Target, the addiction module toxin RelE from Desulfitobacteriaceae: MRFYKGWNIIKIKYKNKKIQKQCTDYCLAKKDFGVQVAEKLFSLIEFINNACNLNDVAVIPTHHLHPLHGARNGEFSLDLGRRLGWRLIVIPLNDEGNKWDTNDISIIYKSTSVILVLEVSNHYE

Starting minibinder, 87 residues: DEEDEEEETAERLIKILKRMVEKLKKNKDPSEFYVRIVLRQIRDNIKIAKELGDEEFVEILKELYKEVIAILKKRGFKIEDVEEEEE

Structure prediction before any mutation:
């Protein structure tokens, strides 16, 4: 079935089965992260599943979408609750399924339609 | 150019939220959890639309909000806490 004309939707891929279940099984998410983080995680996943690109995700201030640096270059963080300290870590993928070669955030946000979900984390990195 | 970007952003957000509501309407047995996630997404975007001063955006979102409230009512879910935010 083709998408509606002019509307591409972000496709979500998962690094492994563990993170996939954590993001798709609400009972497991509650067990692993607690109710508040699980609600925010599933709300964010649902929004991303209906967004056309990362710019749609980035314009919502509470998402706090931002790049990571150093050893985590190419990875991006999304907040899962102000002051809760939890984050969703993702890699935006280019059309070839790889990390973007550019560091231009505007290009990455407007052009990404596939993301790889790495982890839900509550520690500093 | 700034005006074009803001209007395009609002249009995309409206399309996203309408898609979420449509998915909810097509679901024969939506969980209370998913209905309330959609409702909270719309509420949060109403706040953003008000901060932008975009009255048309606000009115469109309020209409979507009422549609999701109707789903809560049909399912017999508690609605008392969400009605206070319509003001």
């Amino acid at each position: 079935m083709r998408f509606y004309k002019g509307w591409n939707i972000i496709k979500i891929k998962y690094k492994n089965k563990k993170i996939q279940k954590q993001c798709t099984d609400y009972c497991l998410a509650k067990k692993d992260f607690g109710v508040q983080v699980a609600e925010k995680l599933f709300s964010l996943i649902e929004f991303i599943n209906n967004a056309c690109n990362l710019n749609d995700v980035a314009v919502i201030p509470t998402h706090h979408l931002h790049p990571l640096h150093g050893a985590r270059n190419g990875e991006f963080s999304l907040d899962l609750g102000r002051r809760l300290g939890w984050r969703l870590i993702v890699i935006p993928l280019n059309d070839e399924g790889n990390k973007w070669d550019t560091n231009d955030i505007s290009i990455i946000y407007k052009s990404t339609s596939v993301i790889l979900v790495l982890e839900v984390s509550n520690h500093y990195e | 150019d700034e005006e074009d970007e803001e209007e395009e952003t609002a249009e995309r957000l409206i399309k996203i939220l309408k898609r979420m509501v449509e998915k909810l309407k097509k679901n024969k047995d939506p969980s209370e959890f998913y209905v309330r996630i959609v409702l909270r997404q719309i509420r949060d975007n109403i706040k953003i639309a008000k901060e932008l001063g975009d009255e048309e955006f606000v009115e469109i979102l309020k209409e979507l909000y009422k549609e999701v409230i109707a789903i809560l009512k049909k399912r017999g879910f508690k609605i008392e806490d969400v009605e206070e935010e319509e003001e």

The site combines exposed hydrophobic side chains, including the target's Phe42, Phe47, Val59 and Ile60, with polar Ser43 and Asn50 and acidic Glu39, Glu46 and Asp56. The binder meets it with its first two helices. Every structure and binding effect here comes from computation, not measurement. Each design mutates the incumbent, the best binder so far.

## Design 1

Q: Is E5N with I48H a predicted upgrade over the starting binder?

A: No, it's a sideways move, and the incumbent stays. Loop position 5 makes no lasting target contact either way. In helix 2, Ile48 only grazes the target's Ile60 and Pro61, while His48 rests against Pro61 without evident benefit.

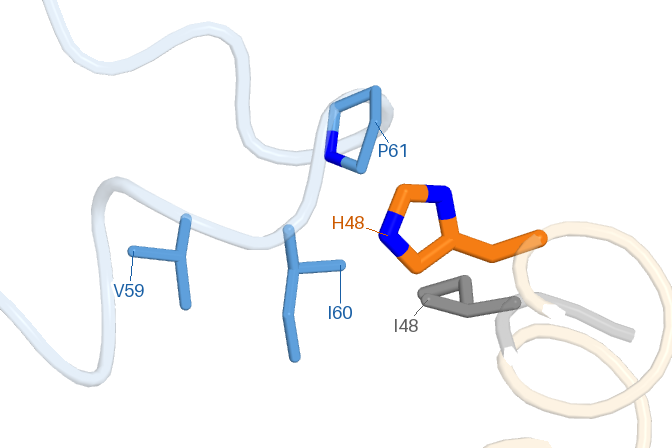
I48H beside Val59, Ile60 and Pro61, with the old side chain gray, the new one orange and target residues blue. The close-ups each come from a single predicted structure, whose polar contacts are dashed; the text goes by what most predictions agree on, which may be fewer bonds.

## Design 2

Q: In the model, does L13H with E22Q tighten or loosen the complex?

A: It loosens it, leaving no reliable placement. Glu22 had no regular partner, but Leu13 in helix 1 lay against the target's Phe47, Val59 and Ile60. Polar histidine probably suits that greasy patch poorly.

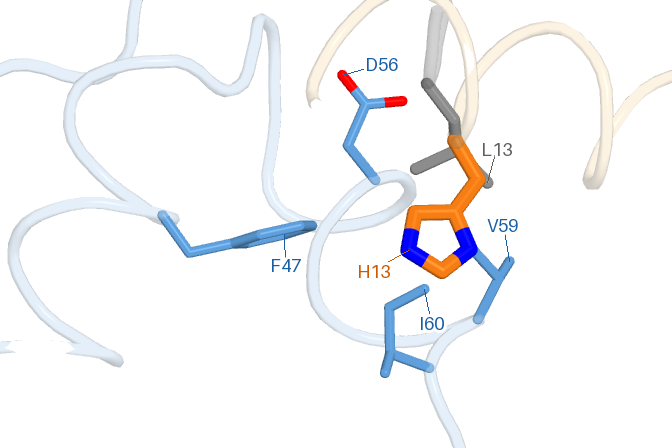
L13H with target Phe47, Asp56, Val59 and Ile60.

## Design 3

Q: What verdict would you give E22L with R40K?

A: Neutral; predicted binding is flat, so neither is kept. Position 22 stays off the interface. In helix 2, Arg40's salt bridge to the target's Glu39 gives way to a lysine near the target's own positive Lys40. The binder's Arg19 gains a hydrogen bond to the target's Asn50 backbone, perhaps compensating.

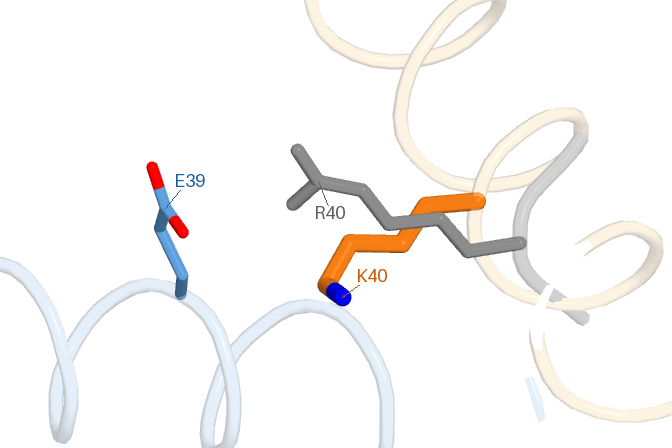
R40K with target Glu39.

## Design 4

Q: Does I16L with R19Y improve or worsen predicted binding?

A: It worsens it greatly, and the binder's position becomes uncertain. In helix 1, Ile16 nestled among the target's Phe47, Asn50, Ala51 and Asp56, while Arg19 lay along Ile9 and Asn50. Leucine's different branching or tyrosine's rigid ring could be the misfit.

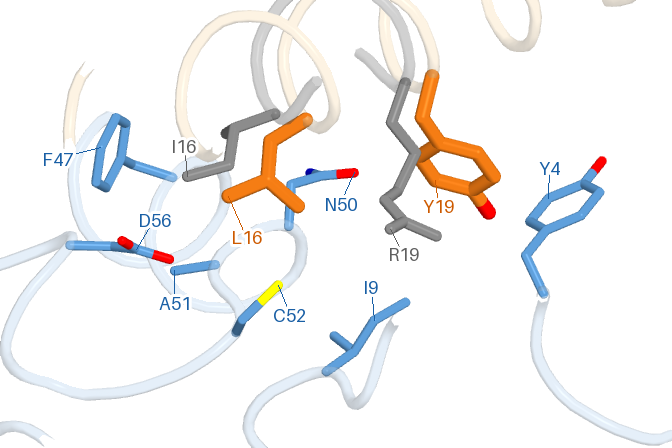
I16L and R19Y laid onto the earlier pose, near target Ile9, Phe47, Asn50, Ala51 and Asp56.

## Design 5

Q: If I introduce E5T and K23A, does predicted binding go down?

A: Yes, it drops, with no dependable docked structure. Glu5 had no stable contact, whereas Lys23 in helix 1 formed a salt bridge with the target's Glu46. Short, uncharged alanine cannot replace that link, making it the likelier cause.

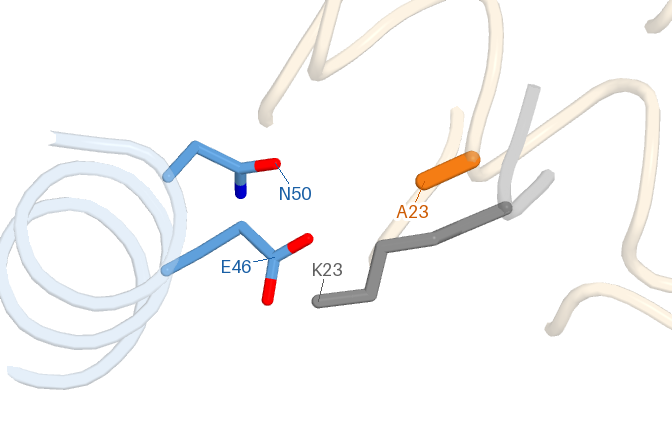
K23A with target Glu46 and Asn50.

## Design 6

Q: Judge the I16V variant: does modelled binding drop?

A: No, it climbs, and this becomes the incumbent. Valine keeps isoleucine's target partners, Phe47, Asn50, Ala51 and Asp56, with one carbon fewer. The binder's Arg19 gains a hydrogen bond to the Asn50 backbone and its Met20 reaches Phe47, though its Leu13 leaves Val59. The smaller side chain may let helix 1 settle better.

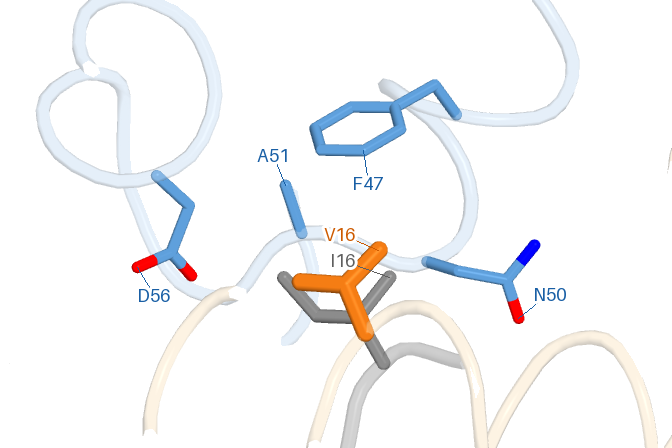
I16V with target Phe47, Asn50, Ala51 and Asp56.

## Design 7

Q: Is E11R with R12L a predicted upgrade over the incumbent?

A: No, it's a steep downgrade. Position 11 engages nothing on the target either way. Arg12, in helix 1, made a salt bridge to the target's Asp56 and a hydrogen bond to Asn53. Leucine touches Asp56 and Val59 but can make neither bond, which probably explains the loss.

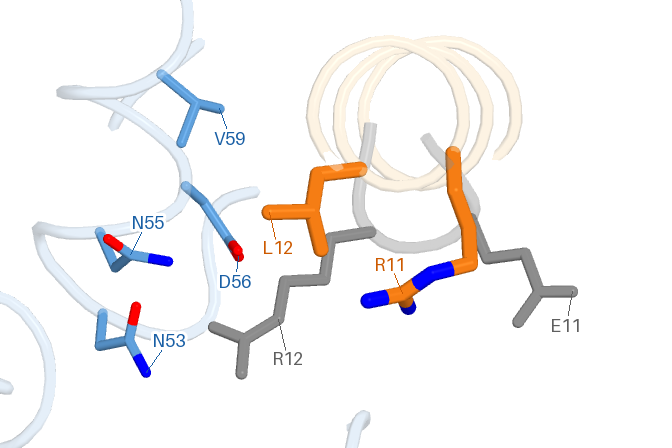
R12L and E11R with target Asn53, Asn55, Asp56 and Val59.

## Design 8

Q: In the model, does M20Q with K23V tighten or loosen the complex?

A: It loosens it severely, and no clear binding mode emerges. Met20, in helix 1, covered the target's Glu46, Phe47 and Asn50. Glutamine is more polar, and valine removes Lys23's charge pairing with Glu46, so both may contribute.

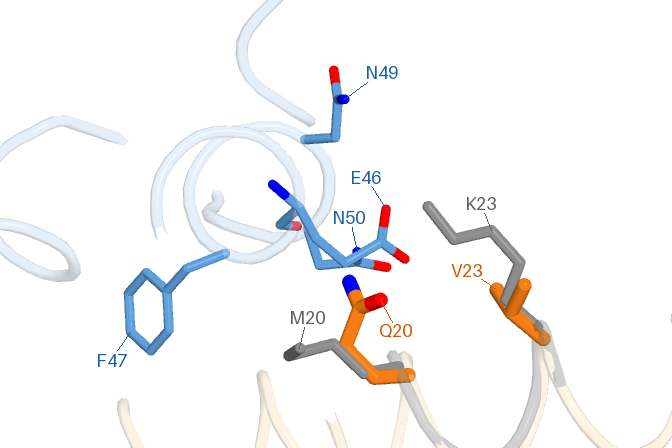
M20Q and K23V laid onto the earlier pose, near target Glu46, Phe47 and Asn50.

## Design 9

Q: What verdict would you give F57Y?

A: Unfavourable; predicted binding goes down. This helix 3 position has no persistent target contact with either ring. The binder's Lys15 loses touch with the target's Trp7, but the contacts don't explain how an added hydroxyl does this.

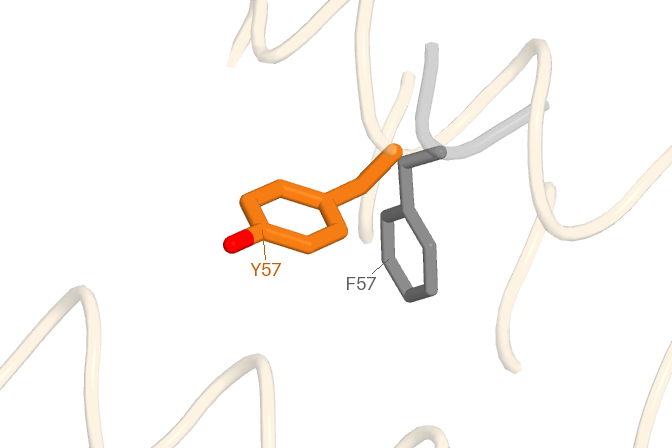
F57Y, with no target residue near enough to draw.

## Design 10

Q: Does R12H with R19I improve or worsen predicted binding?

A: It worsens it sharply, leaving the docking unresolved. Histidine is shorter and mostly neutral, a poor substitute opposite the target's Asp56. Isoleucine cannot supply Arg19's hydrogen bond to the target's Asn50 backbone and may not reach Trp7 and Ile9.

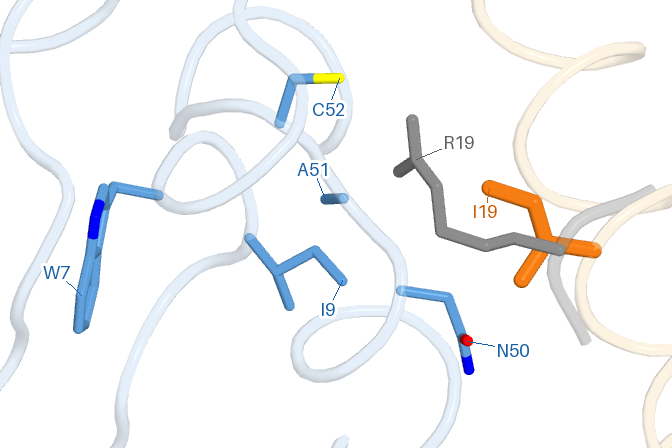
R19I with target Trp7, Ile9 and Asn50.

## Design 11

Q: If I introduce R12L alone, does predicted binding go down?

A: Yes, it plunges, and the model cannot place the binder with assurance. This mutation is enough to do the damage without E11R, supporting the inference that Arg12's bonds to the target's Asp56 and Asn53 anchor helix 1.

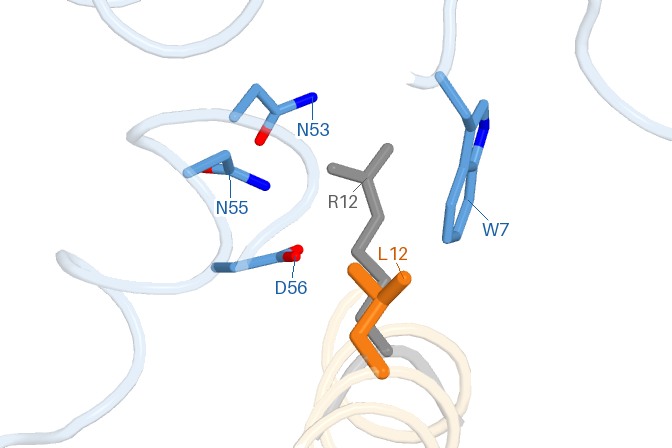
R12L with target Trp7, Asn53, Asn55 and Asp56.

## Design 12

Q: Judge the M20Y variant: does modelled binding drop?

A: Yes, it drops steeply, with no trustworthy complex. Flexible methionine could mould itself to the target's Glu46, Phe47 and Asn50. Tyrosine's broad ring is probably too bulky for that space.

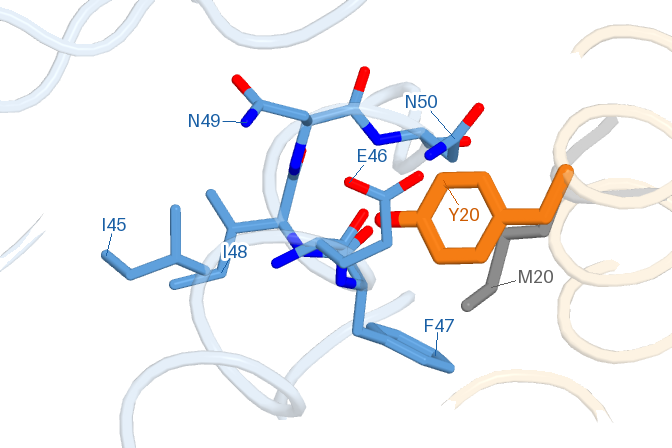
M20Y laid onto the earlier pose, near target Glu46, Phe47 and Asn50.

## Design 13

Q: Is T9Q with R19E a predicted upgrade?

A: No, it's a major downgrade, without a settled pose. Thr9, early in helix 1, touched the target's Val59, and longer glutamine may fit less well. Glutamate reverses Arg19's charge and cannot donate its hydrogen bond to the target's Asn50 backbone.

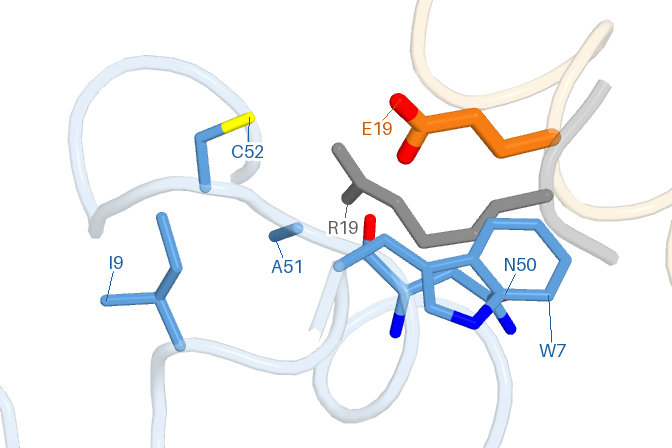
R19E with target Trp7, Ile9 and Asn50.

## Design 14

Q: In the model, does F33L with Q41H tighten or loosen the complex?

A: It tightens it, and both helix 2 mutations join the incumbent. Leu33 retains the target's Tyr26 and Phe42 and adds Glu39. His41 preserves glutamine's hydrogen bonds to the target's Ser43 side chain and backbone, plus its Phe47 contact.

Helix 1 contacts shift too: the binder's Lys23 gains a hydrogen bond to Asn50, its Leu13 trades Phe47 for Val59, and its Lys15 and Arg19 leave Trp7. Better overall seating is plausible, but neither mutation can be credited alone.

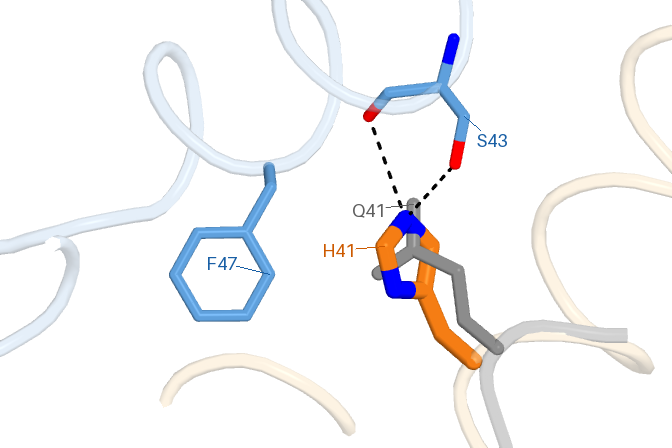
Q41H with target Ser43 and Phe47.

## Design 15

Q: What verdict would you give R12L with K74D?

A: Unfavourable; predicted binding falls. Position 74 in helix 3 stays clear of the target. Leu12 touches only the target's Val59, which the binder's Leu13 lets go. Again, hydrophobic contact seems unable to replace arginine's bonds to Asp56 and Asn53.

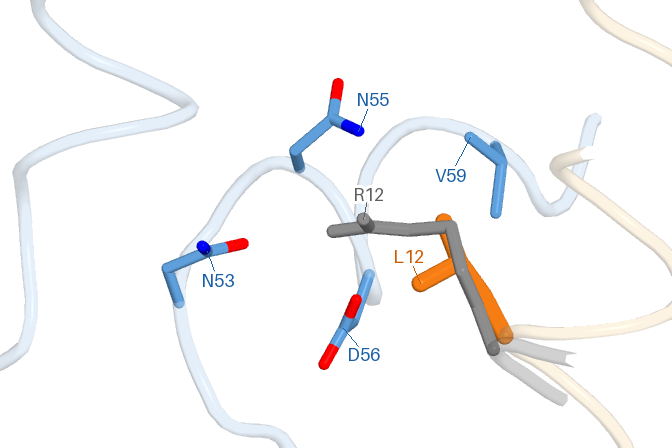
R12L with target Asn53, Asn55, Asp56 and Val59.

## Design 16

Q: Does M20V with I37R improve or worsen predicted binding?

A: It worsens it badly, and no convincing arrangement remains. Valine may be too short to fill Met20's place over the target's Phe47. In helix 2, Ile37 sat against the target's Phe42, Ser43 and Glu46, where a long, charged arginine could be hard to accommodate.

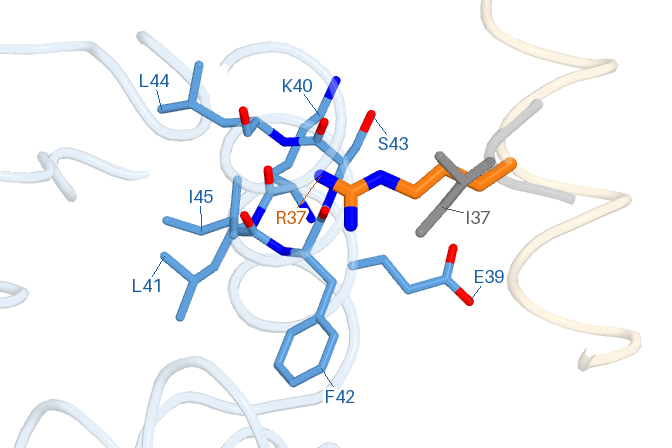
I37R laid onto the earlier pose, near target Glu39, Lys40, Phe42 and Ser43.

## Design 17

Q: If I introduce R19V and K23T, does predicted binding go down?

A: Yes, it falls a long way, and the pose is in doubt. Both long, positive side chains hydrogen-bonded to the target's Asn50, and Lys23 also paired with Glu46. Their short, neutral replacements probably cannot span those gaps.

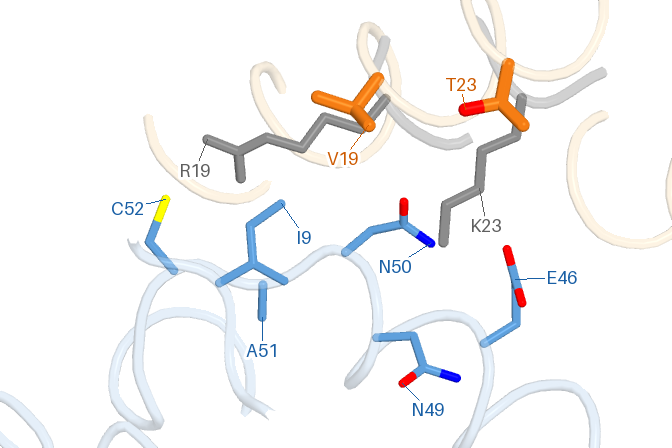
R19V and K23T laid onto the earlier pose, near target Ile9, Glu46 and Asn50.

## Design 18

Q: Judge the L13I and R40N variant: does modelled binding drop?

A: No, it climbs, and both mutations are kept. Ile13 maintains leucine's hydrophobic contacts with the target's Val59 and Ile60, and the binder's Arg12 now also reaches Val59. Asn40 gives up the salt bridge to the target's Glu39, which appears dispensable. The contacts don't reveal which mutation helps.

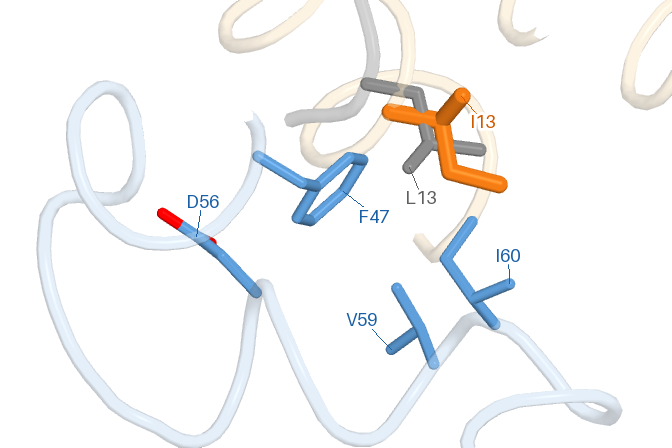
L13I with target Phe47, Asp56, Val59 and Ile60.

## What this target wants

Design 18 is the best overall. It carries L13I, I16V, F33L, R40N and Q41H and is predicted to bind far better than the start, with a confidently modelled interface.

Final sequence: DEEDEEEETAERIIKVLKRMVEKLKKNKDPSELYVRIVLNHIRDNIKIAKELGDEEFVEILKELYKEVIAILKKRGFKIEDVEEEEE

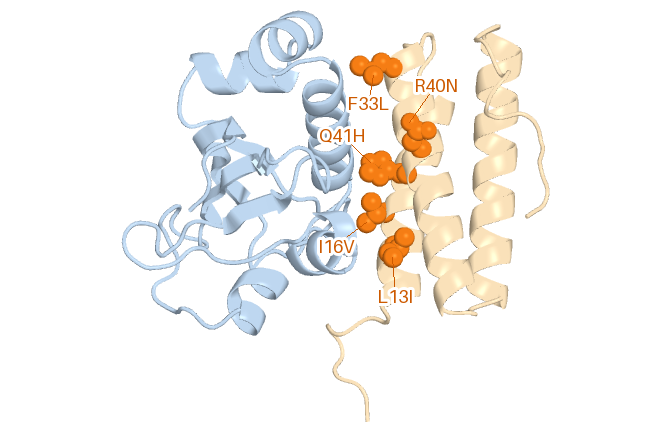
The final complex, with the target pale blue, the binder pale orange and mutated side chains as orange spheres.

On binder helix 1, the predictions favour arginine at 12 opposite the target's Asp56, an aliphatic residue at 13 against Val59 and Ile60, and compact valine at 16 and flexible methionine at 20 over Phe47 and Asn50. They also favour keeping the binder's Arg19 for the target's Asn50 backbone and Lys23 for Glu46, although these two were only mutated alongside other positions.

On helix 2, the favoured design has leucine at 33 against the target's Tyr26, isoleucine at 37 against Phe42, and histidine at 41 hydrogen-bonding to Ser43. Its Tyr34, never mutated, hydrogen-bonds to the target's Glu46, and position 40 needs no charge.

The predictions argue against leucine at 12, tyrosine at 20 and, away from the interface, tyrosine at 57. More tentatively, they disfavour histidine at 13, arginine at 37, and shortening or neutralising the side chains at 19 and 23.